# Mutational analysis of a minibinder against GreA

The target is the transcription elongation factor GreA from Rhodopseudomonas palustris. The binding site consists mostly of loops and strands, with hydrophobic side chains lying among charged ones.

Target sequence: MEKVPMTANGYAALQVELKQRQTVDRPRIIEHIAEARSHGDLSENAEYHAAKEEQSHNEGRIADLEDKLARADVIDITKLSGDTIMFGATVTLVDEDTEKKAVWQIVGEPEADAKKGRISITSPLARALIGKKKGASVEVMAPGGAKAYEITKVEWREPS

Starting design, a 75-residue minibinder: GSRSRLSELVRRLIARARAGTLTAEDVREAIKDLSREDAEELVEAFSDVDHREMYFLIAFVTRAMSENPKFQAQQ

The predicted pose of the binder on its target:
Amino acid sequence: MEKVPMTANGYAALQVELKQRQTVDRPRIIEHIAEARSHGDLSENAEYHAAKEEQSHNEGRIADLEDKLARADVIDITKLSGDTIMFGATVTLVDEDTEKKAVWQIVGEPEADAKKGRISITSPLARALIGKKKGASVEVMAPGGAKAYEITKVEWREPS
Amino acid sequence: GSRSRLSELVRRLIARARAGTLTAEDVREAIKDLSREDAEELVEAFSDVDHREMYFLIAFVTRAMSENPKFQAQQ
Repeated sequence: MEKVPMTANGYAALQVELKQRQTVDRPRIIEHIAEARSHGDLSENAEYHAAKEEQSHNEGRIADLEDKLARADVIDITKLSGDTIMFGATVTLVDEDTEKKAVWQIVGEPEADAKKGRISITSPLARALIGKKKGASVEVMAPGGAKAYEITKVEWREPS
Repeated sequence: GSRSRLSELVRRLIARARAGTLTAEDVREAIKDLSREDAEELVEAFSDVDHREMYFLIAFVTRAMSENPKFQAQQ
């Protein structure tokens, strides 16, 4: 079984999601399906199919979460320090052309969420950053061409 | 010298990763006697290798460093 690296915070967050889906969403969806079947009209057919689709999605996500959590290699990054970027580092980048700042934490693939500032260790950006130090420049190929960034901060914290 | 030994260690760990015989314990044992600077050089060396196994190796080094008190408390 191949292990999946995760931060401790990410592992805990996925556990919370799994419990919510198992103990709250699953019973709720089952109740909706039963209610939809009791109507016995055209509205029942459409409502029933929508509820079954929600069930399929929820059960699929539960199975995925169970697999990822069972394979997790959990890493406590709060004990790390220093200016060299490794798994779990939170990195502040400055786009060398636009001077816009971005803050990214390098995390395991299952806990990645770009909207929350978390990029997967398997992403092109994370790969370009690993092993680099504060003050270095990196170049990443993007759909619109190469983008150059300066690394201005490296820190070791779990996001709240 | 120590640079020559570090380079040989890097090659050995990469070879074992590619062969599917490398374990997290192997990495933990490999770094336990290294300086922080040398352990960071392993991460840099591994970042140059474009393999799926290398992502997990970098994570294993990170975990080993996080578990070893000698690498904590720096800065």

The binder engages GreA mainly through helices 3 and 4 and the adjoining loops. These meet the target's nonpolar Pro5, Ile75, Leu80, Met86, Phe87, Ile121 and Ile130, along with its charged Glu2, Asp73, Lys79, Arg127 and Lys133. All structures and binding effects here are computed, not measured, and may be mistaken. Each round mutates the working design, meaning the best binder so far, and is judged against it.

## Helix 4 and its flanking loops

In round 1, Thr62Leu + Met65Leu is predicted to be strongly deleterious. In the starting design, these helix 4 residues rest against target Phe87 and Met86, respectively. With both leucines present, no reliable bound arrangement emerges, so there are no new contacts to interpret and neither mutation can be blamed alone. The starting design is retained.

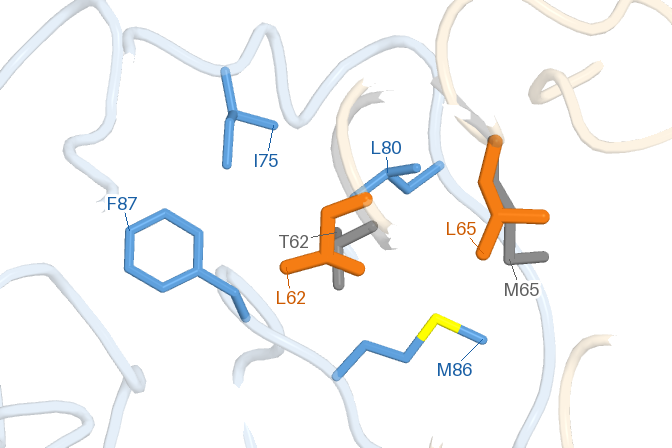
Thr62Leu + Met65Leu is shown with old side chains in gray, new ones in orange, and target Ile75, Leu80, Met86 and Phe87 in blue. These views use one predicted model apiece and draw its polar contacts as dashes; only those that persist from model to model count as bonds in the text.

Round 2 tests Arg52Ala, which is predicted to be neutral and is not kept. The loop arginine forms a salt bridge with target Glu2, whereas alanine has no lasting contact. Elsewhere, binder Arg63 gains a hydrogen bond to the backbone of target Val74. The salt bridge appears dispensable, or its loss is offset.

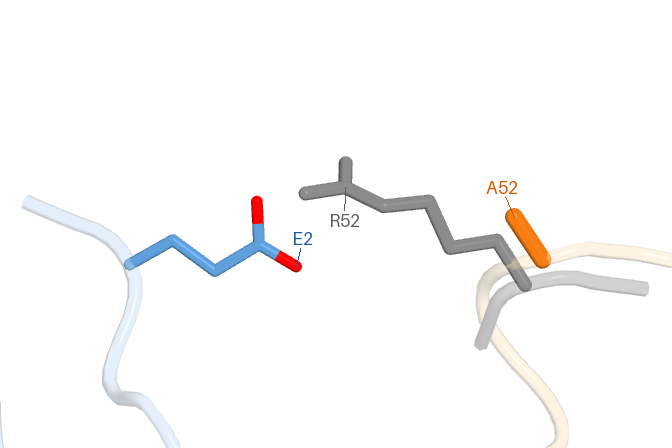
Arg52Ala is shown with target Glu2.

Tyr55Pro + Gln72His, in round 3, gives a better predicted binder and becomes the working design. Tyr55, early in helix 4, lies against target Thr122 and Arg127 and hydrogen bonds to the latter; proline instead contacts Ile121 and Thr122. Loop position 72 touches target Lys79 before and after, and binder Arg63 gains the hydrogen bond to the backbone of target Val74. Proline is often tolerated in a helix's first turn, and its compact ring may suit the nonpolar Ile121, but the two mutations' contributions cannot be separated.

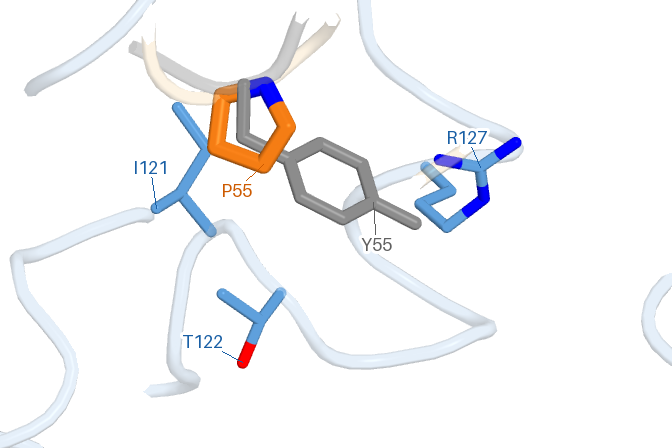
Tyr55Pro is shown with target Ile121, Thr122 and Arg127.

With Pro55Arg in round 4, the design is less likely to bind, by the model. Arginine forms a salt bridge with target Glu2 and touches Pro5, leaving Ile121 and Thr122. Neither arginine nor the earlier tyrosine contacts target Ile121, which suggests that this nonpolar contact is worth more than their polar ones. Proline stays.

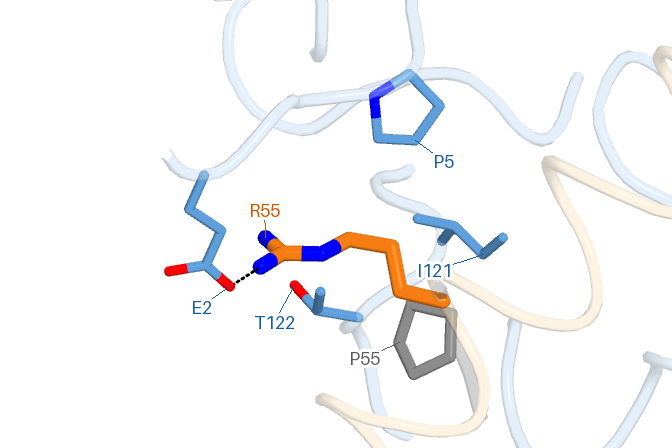
Pro55Arg is shown with target Glu2, Pro5, Ile121 and Thr122.

Round 5 introduces Phe71Gln, which is predicted to be harmful and is dropped. The loop phenylalanine only grazes target Lys79 and Ser81, and glutamine holds no persistent contact. Farther away, binder Pro55 and Phe56 gain contacts, but binder Glu40, Met54 and Ile58 lose theirs with target Lys133, Arg127 and Phe87, respectively. The ring may therefore act indirectly, by supporting the binder's fold or seating.

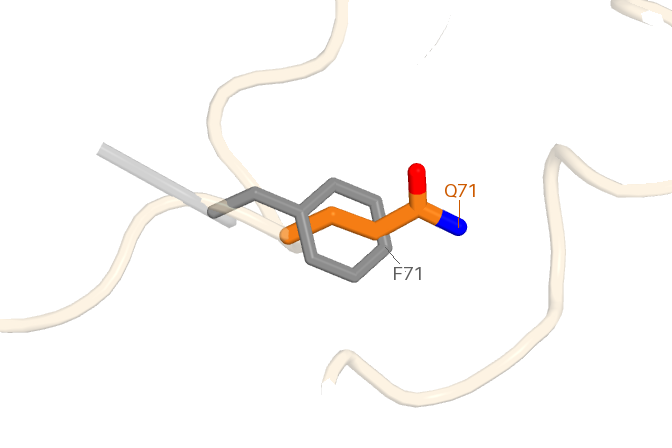
Phe71Gln is shown, with no target residue near enough to draw.

His51Ala, in round 6, is predicted to be beneficial and joins the working design. Histidine, in the loop before helix 4, makes only glancing contact with target Arg127, while alanine settles against it. The small methyl group plausibly lets the loop sit closer to the long arginine side chain.

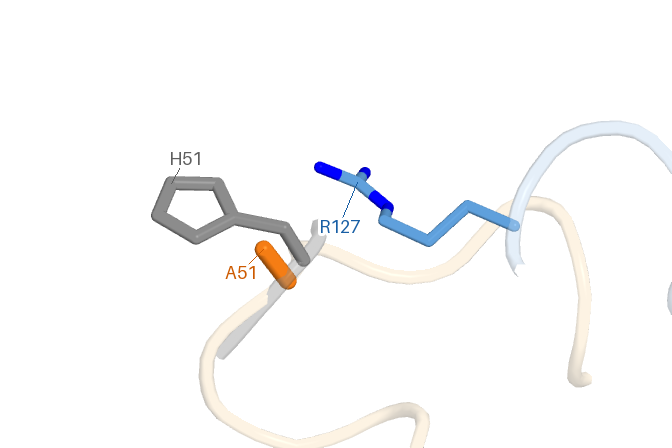
His51Ala is shown with target Arg127.

In round 7, Met65Gln yields a much poorer predicted binder and is discarded. Both side chains contact target Met86, and binder Thr62 even gains a contact with target Ile75 and a hydrogen bond to the Phe87 backbone. A likely cost is placing a polar amide against a hydrophobic partner. Since leucine here is part of the unfavorable pair in round 1, methionine's shape and flexibility may also matter.

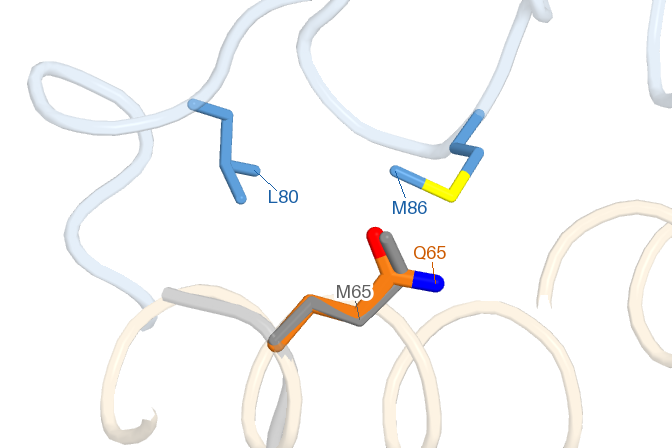
Met65Gln is shown with target Leu80 and Met86.

Round 8 makes Asp50Pro, which is predicted to be deleterious, so aspartate remains. Although this loop residue pairs with target Arg127 in the starting design, it has no stable target contact in the working design, and neither does proline. The contacts do not explain the result; proline may restrict the loop unfavorably.

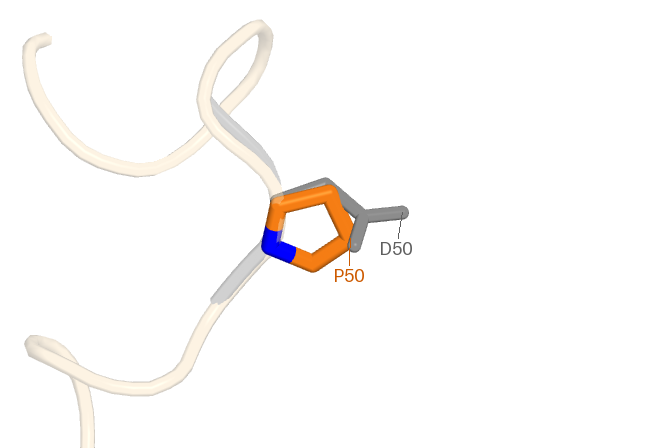
Asp50Pro is shown, with no target residue within drawing range.

Met54Gln + Ser66Val, in round 9, makes the design less likely to bind, by the model, and is not adopted. In helix 4, Gln54 keeps methionine's contact with target Arg127 and adds a hydrogen bond, while Val66 keeps serine's contact with target Leu80 and also reaches Asp76 and Lys79. The backbone of binder Val49 gains a hydrogen bond to target Arg127, but binder Ser47 leaves target Ile130. The added contacts bring no net gain, and the responsible mutation is unresolved.

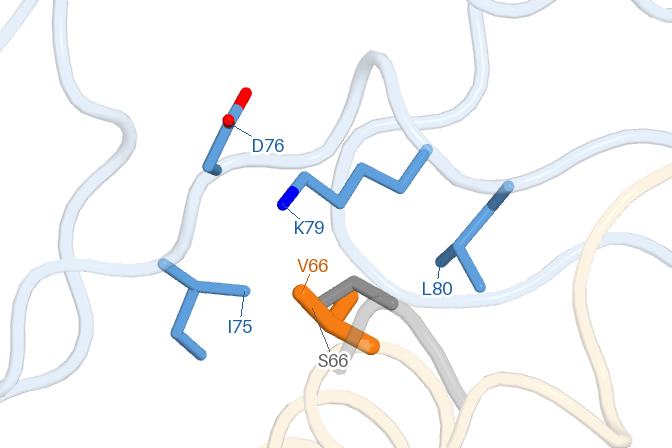
Ser66Val is shown with target Ile75, Asp76, Lys79 and Leu80.

In round 10, Asn68Asp is predicted to be harmless but offers no advantage, and the working design stands. Neither residue, in the loop after helix 4, consistently touches the target, which probably explains why the added charge matters little.

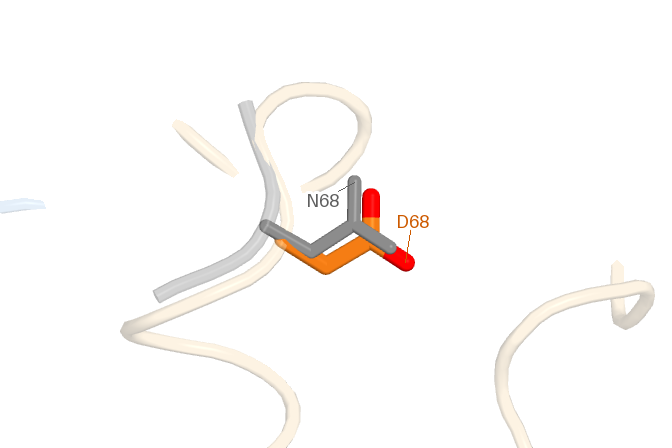
Asn68Asp is shown, with no target residue close enough to appear.

## Helix 3

Round 11 tests Ser47Phe, which gives a far poorer predicted binder and is set aside. Serine already contacts target Ile130, and phenylalanine contacts the same residue without gaining another partner. An aromatic ring is chemically compatible with isoleucine, so the likelier problem is a lack of room.

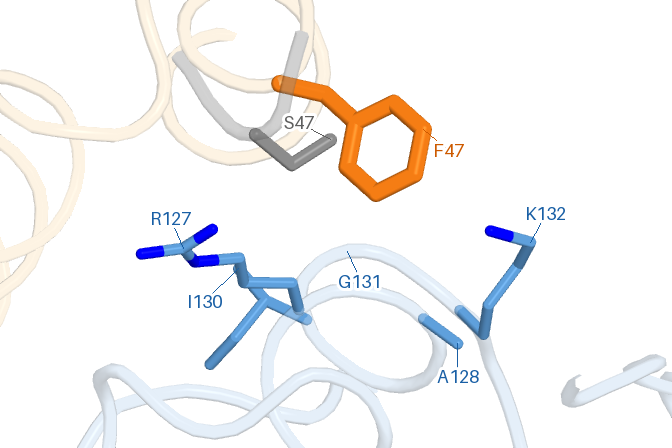
Ser47Phe is shown with target Arg127, Ala128, Ile130, Gly131 and Lys132.

## The target-facing side of helix 4

Phe56Lys, in round 12, makes the design more likely to bind, by the model, and is carried forward. Phenylalanine lies against target Glu2, whereas lysine has no fixed partner. Replacing a hydrophobic ring beside an acidic residue with a soluble, positive side chain may suit this location, although no salt bridge is seen.

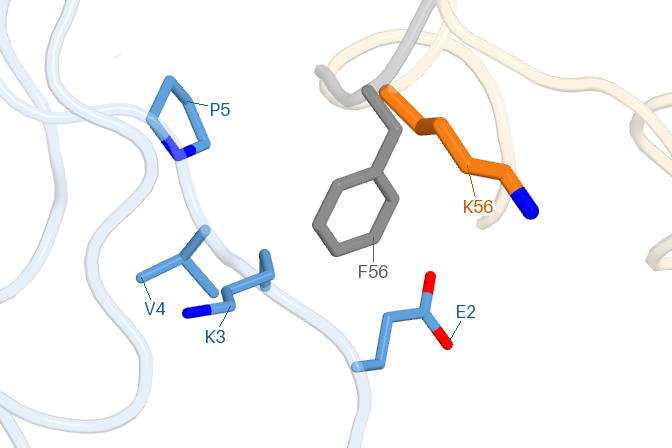
Phe56Lys is shown with target Glu2, Lys3, Val4 and Pro5.

In round 13, Ile58Tyr is predicted to be very harmful, and isoleucine is kept. Isoleucine nestles among target Phe87, Ile121 and Ile130, of which tyrosine retains only Ile130. Binder Ser47 and Met54 lose their contacts, the salt bridge to target Lys133 passes from binder Glu40 to Glu44, and binder Thr62 gains a hydrogen bond to the target backbone. This pattern suggests that the larger ring fits poorly and shifts both helices.

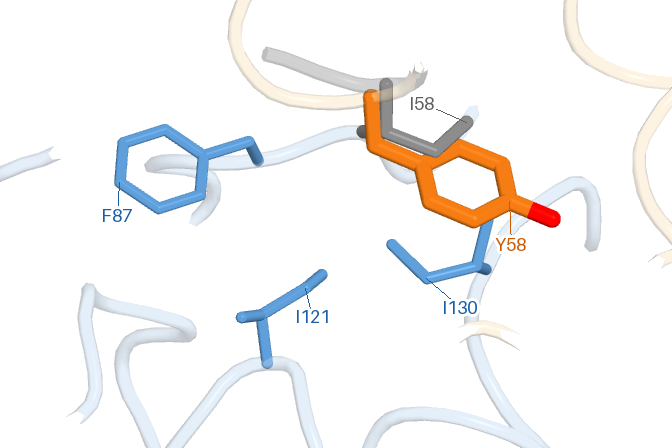
Ile58Tyr is shown with target Phe87, Ile121 and Ile130.

Thr62Trp, in round 14, leaves the design much less likely to bind, by the model, and is rejected. Threonine contacts target Phe87; tryptophan also reaches Ile75 and Met86, and helix 3 gains some packing. However, binder Arg36 loses a hydrogen bond to target Ser81, binder Glu40 its salt bridge to target Lys133, and binder Ile58 its contact with target Phe87. The indole may act as a wedge, a reading compatible with the result for the pair containing Thr62Leu.

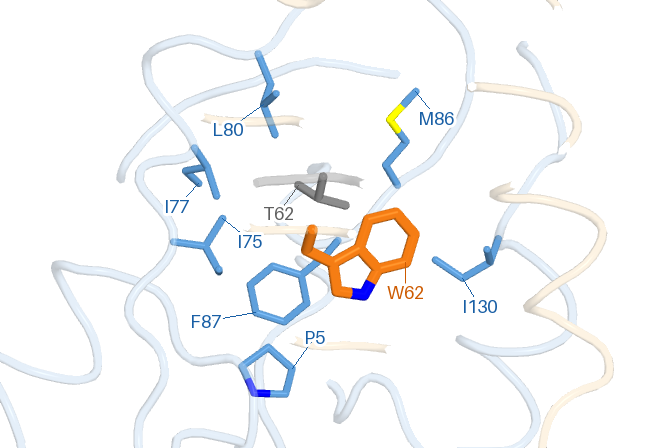
Thr62Trp is shown with nearby target residues, including Ile75, Met86 and Phe87.

Round 15 introduces Ile58Arg, which is predicted to be strongly deleterious and is not kept. Arginine still touches target Ile121 but gives up Phe87 and Ile130, and its positive charge comes close to target Arg127. Binder Arg36, Glu40 and Met54 also lose interactions. Together with the tyrosine result, this points to a need for a compact hydrophobic residue, with charge repulsion a probable extra penalty here.

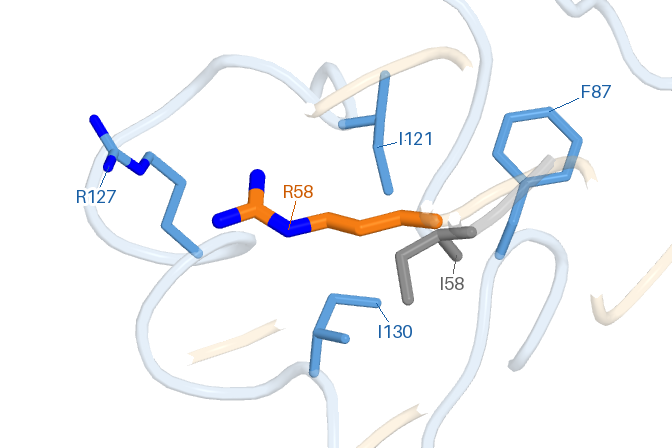
Ile58Arg is shown with target Phe87, Ile121, Arg127 and Ile130.

In round 16, Ala59Val is predicted to be neutral, and alanine stays. Valine preserves the contact with target Pro5 and adds Phe87, whose backbone gains a hydrogen bond with binder Thr62. Binder Ile58 meanwhile loses its contact with target Phe87, so the gains and the loss may cancel.

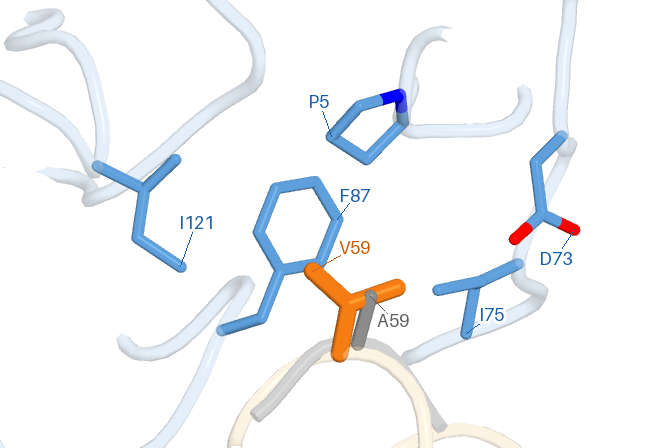
Ala59Val is shown with target Pro5, Asp73, Ile75, Phe87 and Ile121.

## The whole interface

The best design overall carries Tyr55Pro + Gln72His, His51Ala and Phe56Lys. It is a far better predicted binder than the starting design, and its interface is modelled with confidence.

Final sequence: GSRSRLSELVRRLIARARAGTLTAEDVREAIKDLSREDAEELVEAFSDVDAREMPKLIAFVTRAMSENPKFHAQQ

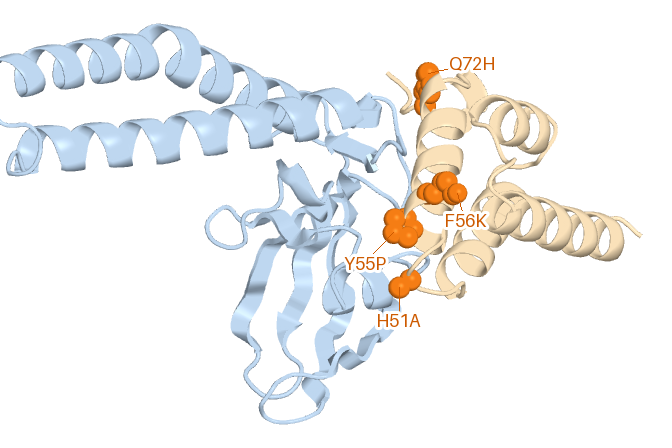
The final complex is shown with the target in pale blue, the binder in pale orange, and side chains that differ from the start as orange spheres.

The predictions favor closely fitted, largely nonpolar packing from helix 4. Binder Ile58 sits among target Phe87, Ile121 and Ile130, the modestly sized Thr62 meets target Phe87, and the flexible, hydrophobic Met65 meets target Met86. Compact binder residues are favored nearby: Ser47 against target Ile130, Ala51 against Arg127, Pro55 against Ile121, and alanine or valine at position 59 against Pro5. Lysine is preferred to phenylalanine at binder position 56.

Polar links complete the modelled interface, though the binder residues making them are not mutated: Arg36 to target Ser81, Glu40 to target Thr84 and Lys133, and Arg63 to target Asp73 and Val74.

The predictions disfavor bulky aromatics at binder positions 47, 58 and 62, arginine at 55 or 58, and glutamine at 65. They also favor keeping binder Asp50 over proline and Phe71 over glutamine, despite little direct contact. Overall, they favor side chains that fit the available space over those that simply touch more of GreA.